Student: Which surface does this antibody Fv cover? The target is from an SDR family NAD(P)-dependent oxidoreductase of Acinetobacter baumannii.

Target sequence: MKKITKQNILITGASSGVGKMLVKELKSVFNIVTISRRVENIIKDNPEVMAYSCDVSNKVELLETLDLINRKVGHCSYIINCAGVLDAGLSSFTNI

Starting binder: VH: EVKLVESGGGLVQPGGSLSLSCAASGFTFSDYAMTWVRQPPGKALEWLALIYSKSKGYTTEYSASVKGRFTISRDNSQSILYLQMNALRAEDSATYYCTRGRYSPPFLHYWGQGTTLTVSS VL: DIQMTQSPASLSVSVGETVTITCRATKNVNFDVAWYQQKQGRSPQLLVYAADFLKDGVPSRFSGSGSGTQFSLRINSLQSEDFGNYYCQHSYLGPFTFGGGTKLEIK

Here is the predicted structure of the unmutated complex.
Amino acid sequence: MKKITKQNILITGASSGVGKMLVKELKSVFNIVTISRRVENIIKDNPEVMAYSCDVSNKVELLETLDLINRKVGHCSYIINCAGVLDAGLSSFTNI
Amino acid sequence: EVKLVESGGGLVQPGGSLSLSCAASGFTFSDYAMTWVRQPPGKALEWLALIYSKSKGYTTEYSASVKGRFTISRDNSQSILYLQMNALRAEDSATYYCTRGRYSPPFLHYWGQGTTLTVSS
Amino acid sequence: DIQMTQSPASLSVSVGETVTITCRATKNVNFDVAWYQQKQGRSPQLLVYAADFLKDGVPSRFSGSGSGTQFSLRINSLQSEDFGNYYCQHSYLGPFTFGGGTKLEIK
């Protein structure tokens, strides 16, 4: 029997609303990486989650943050964009 | 190429005030968080203050050692970072470095050559 | 606030030796740790970022490792130009504190 390794999921907009709820509900099943403008409450409430401070509307900041995530975490099987912005940088990350 | 040049250091009496500046070039200044770091003579580096990029509303963070006495600010039209220092104490004597990171969070990829503040009566 | 405890405070070694400097964070900082080298009279320079990524132009005898709360900088086959001060720093959640430093001296 082969042990199942948790898959990686990237959640943007994780500090409030649906994104916050998804982090809470999914952290037992997935290795969660988050991107949001503010991370303090995410870290406080979810110390096991990998949280990055980044505004997804800033292309330079987003691409640099995604590059760091990719290098340290590797492939994310799922991306949930709760930031409310259609984002070309997230599309590029998923199309690899 | 990224260049950071600090200026404004000097000799100040205890209780005095001084403003440091850092001229930045070689990058789109408003896209990056900027950080002040200091080093007292013969001692360790001390992180002091950060001002975030435009995308984070230029919000600020301070170390406990300077909060309430120091104010970090930026002039994005001239690409200048500032540190206003009030109520200076002898322990504020140090070389002050202007820094910029490449990533968010900011690893400090770029450092100026520093400007020296001496607080003495 | 997250504190970084760096050890040893100083180290006296010969050229050609291998050294390891360690840094402990009081809370999880993931891999958001950098290492800096500072030679006497000079500004600090970044060596390693994100725990184990070498900045371009840094010799391959330098390597970083660690995650969570435990981090190390390893210098293989020390060269005469490697003597100086070394600092770790976390960049996880502000304040972004430095370690106390390690002075690396010629024996």

Tutor: The surface in question spans helices, a strand and loops, mixing charged and nonpolar side chains. Nothing here is measured: structures and binding effects alike are computed. HC and LC mark the binder's heavy and light chains, each numbered sequentially; residues without a chain label are the target's.

Student: Following HC p.Tyr32Val/LC p.Tyr49Trp, how does binding compare with the start?

Tutor: It is predicted to be comparable. One substitution removes a ring from CDR-H1 and the other enlarges a framework ring, but neither design has a reliable placement to interpret. The start remains the template, our running best.

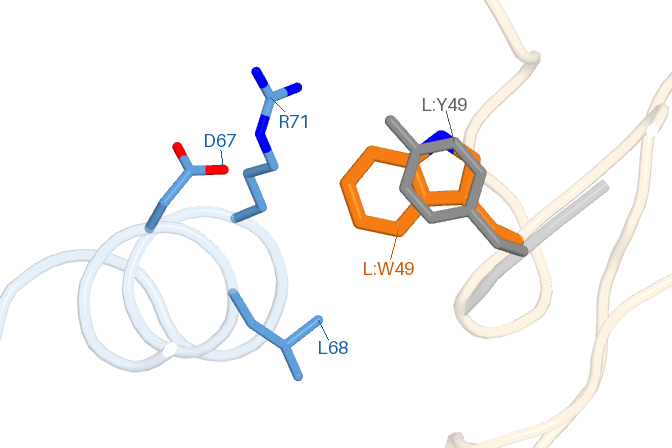
LC p.Tyr49Trp with target Asp67, Leu68 and Arg71, showing the old side chain in gray, the new in orange and the target's residues in blue. Only one of the repeated predictions is pictured each time, with dashes for its possible hydrogen bonds; only those that persist from model to model count as bonds in the text.

Student: How would you describe the impact of LC p.Asn30Leu/p.Phe53Thr?

Tutor: Negative, the prediction says. CDR-L1 loses a polar amide and CDR-L2 an aromatic ring. With the placement still uncertain, contacts cannot explain it, and the template stays.

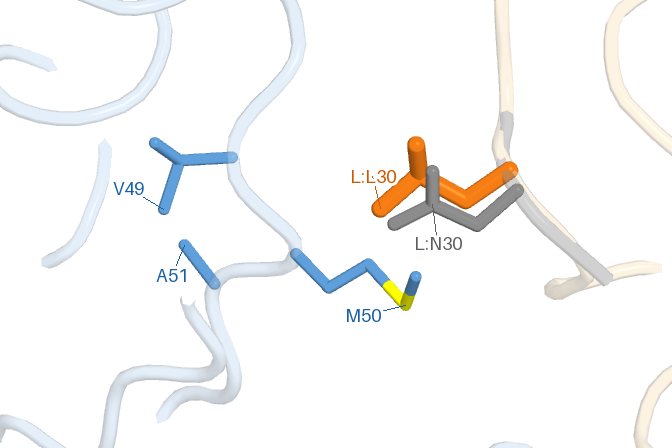
LC p.Asn30Leu with target Val49, Met50 and Ala51.

Student: Tell me whether LC p.Tyr92Arg affects binding.

Tutor: It seems to: predicted binding improves greatly, and the binder now has a well-defined pose. In CDR-L3, LC Arg92 lies against Ile43 and hydrogen bonds to the backbone of Pro47 and Val49. Arginine's long stem and several donors suit exposed carbonyls, so it probably anchors this target loop. This mutant becomes the template.

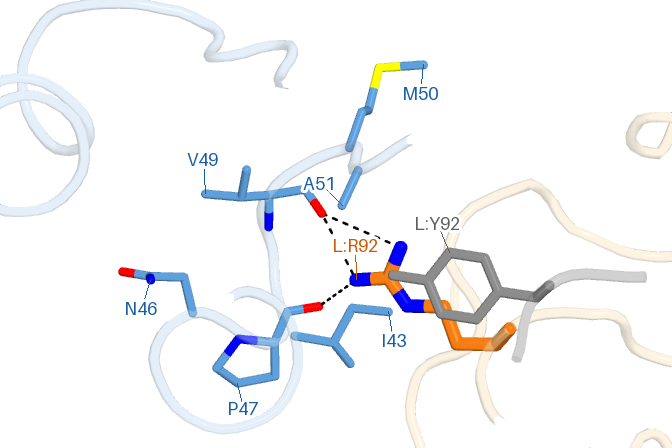
LC p.Tyr92Arg with target Ile43, Pro47 and Val49.

Student: Any binding benefit from HC p.Tyr103Phe/LC p.Phe53Leu?

Tutor: Yes, a predicted benefit, and both are kept. In CDR-H3, HC Phe103 rests on Glu64 and Leu68 as tyrosine does. LC Leu53 retains Arg71 but gives up the ring's contacts with Leu68 and Lys72. Elsewhere, HC Arg102 gains a salt bridge to Asp67, HC Tyr32 a hydrogen bond to Glu64, and LC Asn28 contact with Pro47. Smaller side chains may let their neighbors settle, though neither substitution can be credited alone.

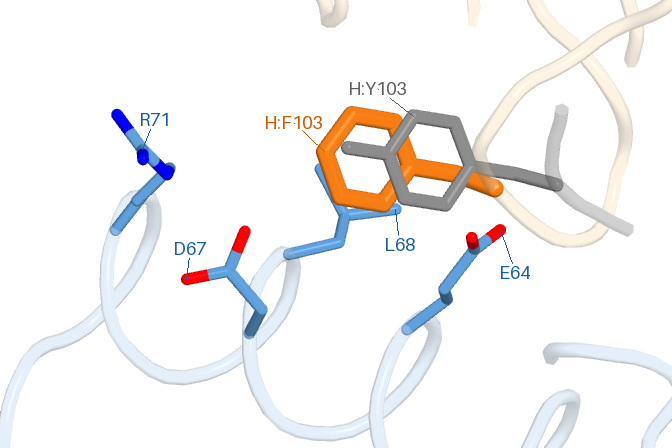
HC p.Tyr103Phe with target Glu64, Asp67 and Leu68.

Student: What happens if we go with LC p.Tyr49Asp/p.Arg92Ile?

Tutor: Modelled binding gets much weaker, so the template stands. LC Asp49 only grazes Leu68, which tyrosine packs against. LC Ile92 still meets Ile43 but cannot make arginine's hydrogen bonds, and LC Asn28 and Asn30 lose theirs to the same target loop. Either loss could matter.

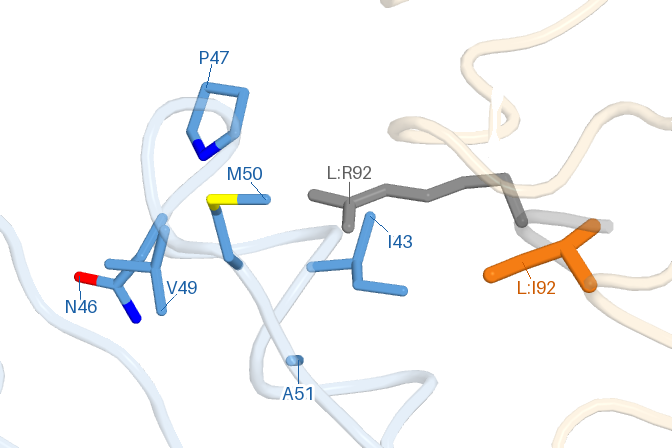
LC p.Arg92Ile with target Ile43, Pro47 and Val49.

Student: Is binding impaired by HC p.Lys56Tyr/p.Pro105Ser?

Tutor: No, it's predicted to be preserved. In CDR-H2, lysine contacts only Ser53, whereas HC Tyr56 also reaches Arg37, Cys54, Asp55 and Glu61. In CDR-H3, however, HC Ser105 loses proline's contact with target Tyr52. Gains and losses may cancel, and neither substitution is kept.

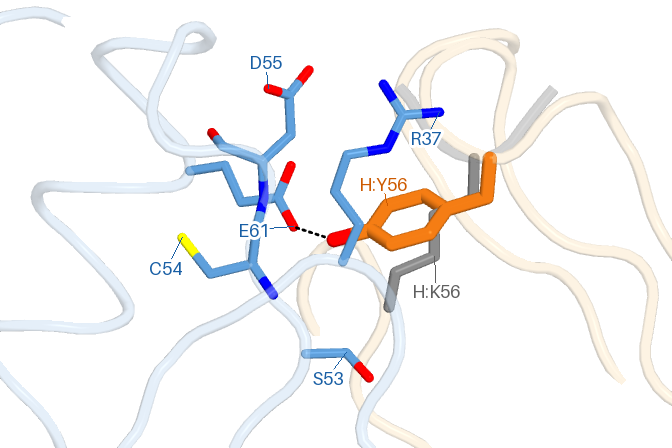
HC p.Lys56Tyr with target Arg37, Ser53, Cys54, Asp55 and Glu61.

Student: Following HC p.Tyr58Glu, how does the mutant compare with the template?

Tutor: It is expected to bind comparably. Neither side chain at this CDR-H2 position touches the target consistently, which probably explains why the added charge matters little. The template is unchanged.

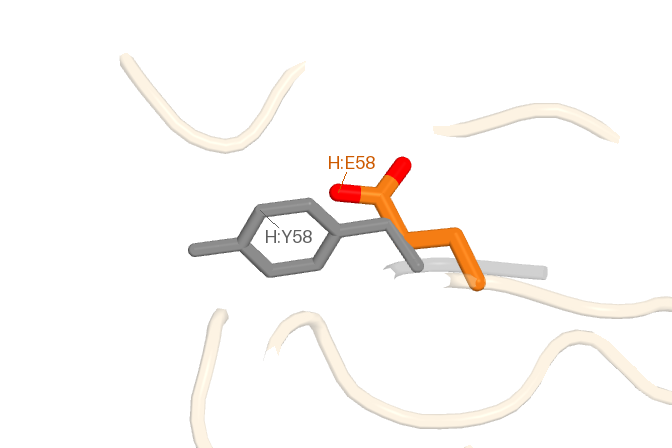
HC p.Tyr58Glu, with no target residue near enough to draw.

Student: How would you describe the impact of HC p.Lys56Met/HC p.Pro105Leu/LC p.Ser91Thr?

Tutor: Positive, by prediction, and all three enter the template. HC Met56 trades lysine's hydrogen bond and packing at Ser53 for packing against Arg37, where an uncharged chain plausibly fits better. HC Leu105 keeps the contact with target Tyr52, while LC position 91 has no lasting contact either way. HC Ser104 gains a hydrogen bond to Glu61 as others are lost. The individual contributions cannot be separated.

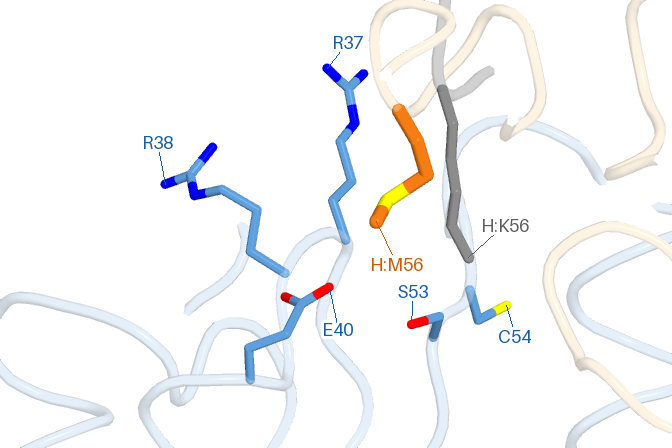
HC p.Lys56Met with target Arg37, Arg38 and Ser53.

Student: Tell me whether LC p.Asp52Leu/p.Leu93Ile affects binding.

Tutor: It seems to: predicted binding weakens sharply, with no dependable pose left. In the template, which we keep, LC Asp52 of CDR-L2 forms a salt bridge with Lys72, and LC Leu93 lies against Glu40 and Lys44. Losing the charge pair is a plausible cause, but isoleucine's different branching may also hurt.

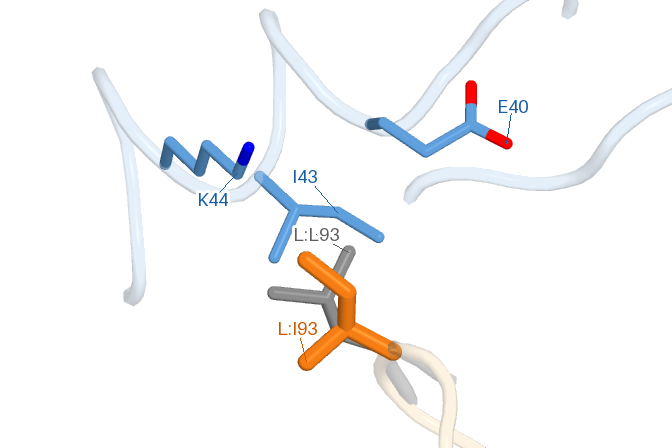
LC p.Leu93Ile laid onto the template's pose, with target Glu40, Ile43 and Lys44.

Student: Any benefit from HC p.Met56Leu/LC p.Arg92Tyr/LC p.Leu93Gln?

Tutor: None. It's a large predicted liability and is dropped. The mutant cannot be placed reliably, so its contacts are unknown. It alters the residues meeting Arg37, the Pro47 loop, and Glu40 and Lys44. Restoring LC Tyr92 is a natural suspect, given the starting design's uncertain placement, but is not isolated here.

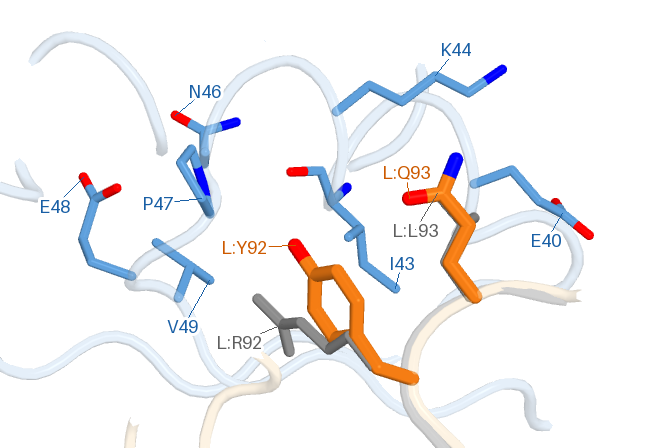
LC p.Arg92Tyr/p.Leu93Gln laid onto the template's pose, with target Glu40, Ile43, Lys44, Pro47 and Val49.

Student: What happens with LC p.Leu53Arg?

Tutor: Computed binding gets weaker, so leucine stays. Arginine still lies against Arg71 and adds a salt bridge to Asp67, but it brings a positive charge close to Arg71's own. Repulsion probably outweighs the new pairing.

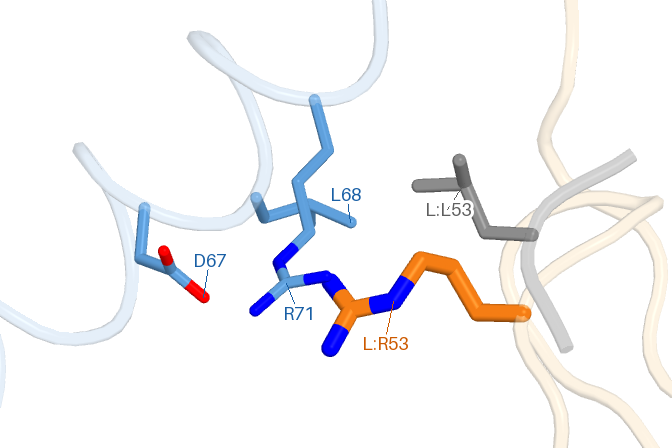
LC p.Leu53Arg with target Asp67, Leu68 and Arg71.

Student: Is binding impaired by HC p.Met56Leu/HC p.Arg102Asn/LC p.Arg92His?

Tutor: Yes, impaired in the prediction, and none is kept. HC Asn102 in CDR-H3 hardly reaches Glu64, losing arginine's salt bridge and backbone hydrogen bond there. LC His92 keeps Ile43 but not the bonds to Pro47 and Val49. LC Asn30 picks those up, and HC Leu56 adds Arg38 to its Arg37 contact, apparently without compensating fully.

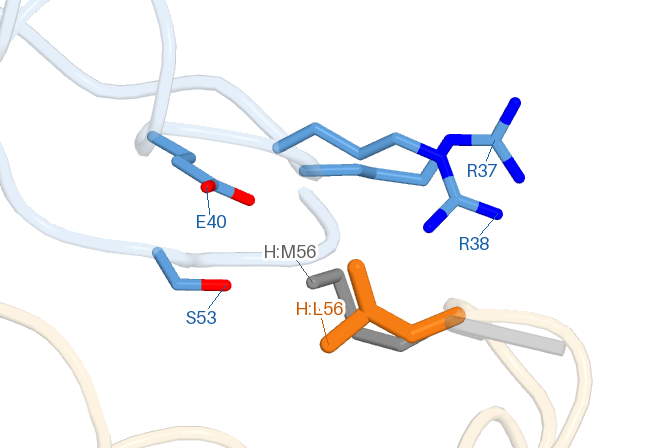
HC p.Met56Leu with target Arg37 and Arg38.

Student: Following HC p.Phe107Asp/LC p.Leu93Phe, how does binding compare?

Tutor: It is predicted to be far worse, and the template holds. LC Phe93 meets Ile43 instead of leucine's Glu40 and Lys44. HC position 107 has no consistent target contact before or after, though replacing a ring with a charge could disturb CDR-H3 itself. Either might be responsible.

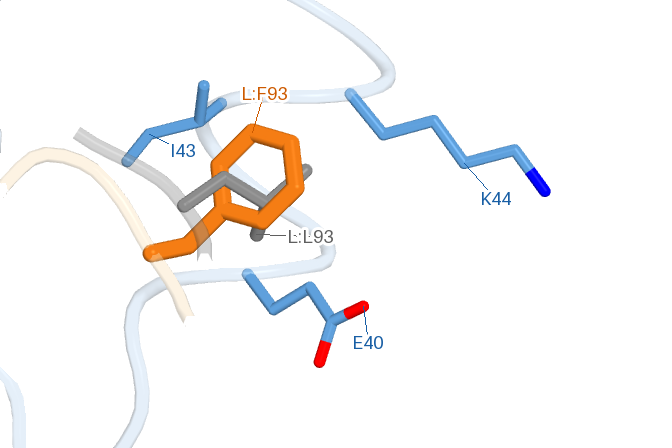
LC p.Leu93Phe with target Glu40, Ile43 and Lys44.

Student: How would you describe the impact of HC p.Tyr52Ile/HC p.Ser55Pro/LC p.Asn30Tyr?

Tutor: Negative, as modelled, so none carries forward. HC Ile52 loses tyrosine's faint touch on Glu40. HC Pro55 exchanges serine's packing against Asp55 for a backbone hydrogen bond to Arg37. LC Tyr30 lies against Glu48 and Met50 but lacks asparagine's bond to the Glu48 backbone. Bulk may be a poor replacement for that bond, or proline may strain CDR-H2.

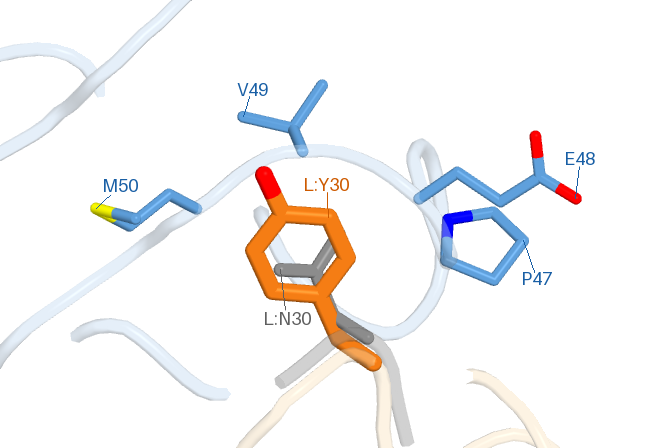
LC p.Asn30Tyr with target Glu48 and Met50.

Student: Tell me whether HC p.Tyr58Glu/LC p.Phe31Met affects binding.

Tutor: It seems to: predicted binding improves, and both join the template. In CDR-L1, LC Met31 keeps phenylalanine's contact with Lys72 but leaves Met50. HC position 58 still makes no stable contact, although nearby HC Ser55 now hydrogen bonds to Asp55 and HC Met56 packs against it. Since the glutamate alone is neutral on an earlier template, methionine is the likelier contributor, but they could act together.

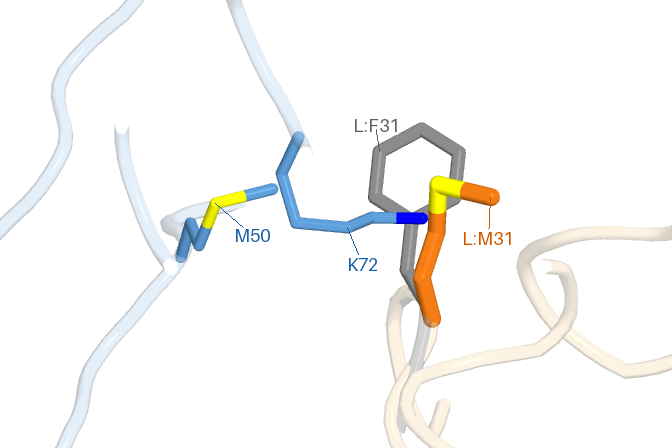
LC p.Phe31Met with target Met50 and Lys72.

Student: Any benefit from LC p.Arg92Val?

Tutor: None. It's a severe predicted liability, so arginine stays. Valine preserves packing against Ile43 but loses the hydrogen bonds to Pro47 and Val49, and contacts shift elsewhere. As a lone substitution, it strongly suggests that nonpolar contact is not enough here without arginine's reach and donors.

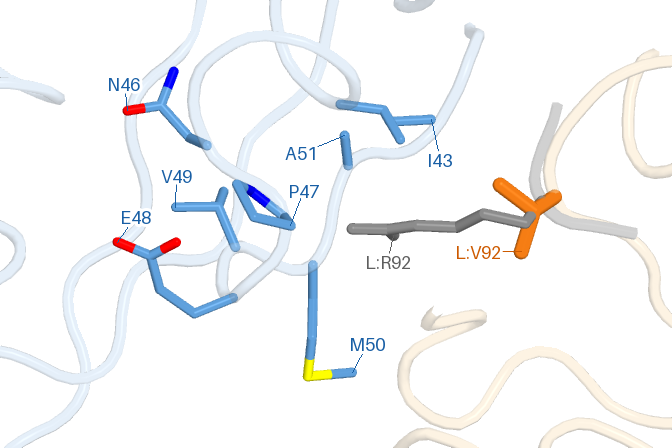
LC p.Arg92Val with target Ile43, Pro47 and Val49.

Student: What happens if we go with HC p.Arg102Asp/LC p.Leu93Asp?

Tutor: Expected binding gets much weaker, and the binder sits differently. HC Asp102 loses arginine's salt bridges to Glu64 and Asp67 and merely brushes Ile43. LC Asp93 moves from Glu40 and Lys44 to Leu68, pairing with Arg71 and Lys72. Reversing a charge that faces acidic residues may drive the rearrangement, though both substitutions could contribute. Neither is kept.

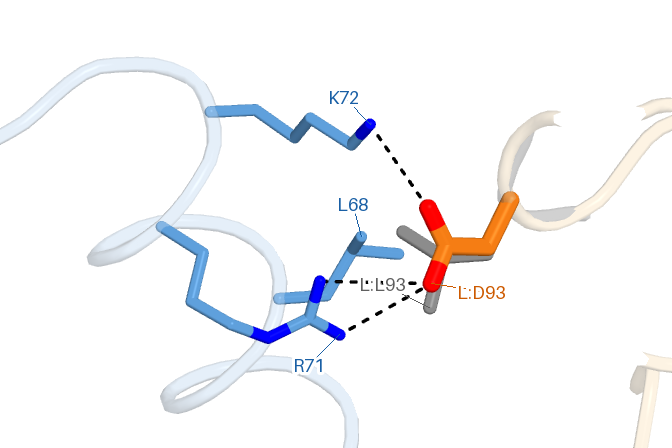
LC p.Leu93Asp, with the template laid onto the mutant's pose, beside target Leu68, Arg71 and Lys72.

Student: Is binding impaired by HC p.Phe103Leu/LC p.Met31Phe?

Tutor: Yes, it is predicted to be, and the template stays. HC Leu103 meets Val60, Glu61 and Glu64 just as phenylalanine does, and LC Phe31 regains Met50 alongside Lys72, so these contacts explain little. Elsewhere, HC Ser55 and Thr59 lose hydrogen bonds to Asp55 and Arg38, which may contribute.

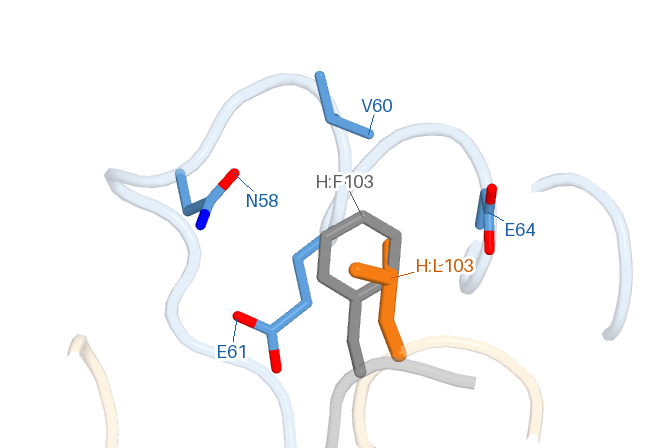
HC p.Phe103Leu with target Val60, Glu61 and Glu64.

Student: Which design is best overall?

Tutor: The one carrying HC p.Lys56Met/p.Tyr58Glu/p.Tyr103Phe/p.Pro105Leu and LC p.Phe31Met/p.Phe53Leu/p.Ser91Thr/p.Tyr92Arg. It is predicted to bind far better than the start, with a confidently modelled interface.

Final sequence: VH: EVKLVESGGGLVQPGGSLSLSCAASGFTFSDYAMTWVRQPPGKALEWLALIYSKSMGETTEYSASVKGRFTISRDNSQSILYLQMNALRAEDSATYYCTRGRFSLPFLHYWGQGTTLTVSS VL: DIQMTQSPASLSVSVGETVTITCRATKNVNMDVAWYQQKQGRSPQLLVYAADLLKDGVPSRFSGSGSGTQFSLRINSLQSEDFGNYYCQHTRLGPFTFGGGTKLEIK

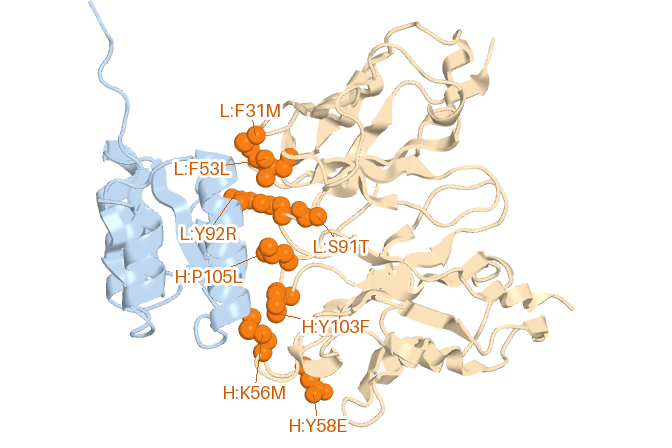
The final complex, with the target pale blue, the binder pale orange and side chains that differ from the start as orange spheres.

Student: So what does this target want from a binder?

Tutor: The predictions most clearly favor arginine at LC 92, lying across Ile43 and bonding to the Pro47 and Val49 backbone, with LC Asn28 and Asn30 holding the same loop. They also favor matched charges, HC Arg102 against Glu64 and Asp67 and LC Asp52 against Lys72, although that evidence comes from combined substitutions.

Around these, they favor uncharged packing, often against charged target side chains: HC Met56 on Arg37, HC Phe103 on Val60, Glu61 and Glu64, LC Met31 on Lys72, LC Leu53 on Arg71, and LC Leu93 on Glu40 and Lys44. HC Leu105 covers target Tyr52, and LC Tyr49 covers Leu68. They argue against replacing LC Arg92, removing the charge pairs, or placing a positive charge beside Arg71, and every mutant that changes LC Leu93 fares much worse, though always with other substitutions present.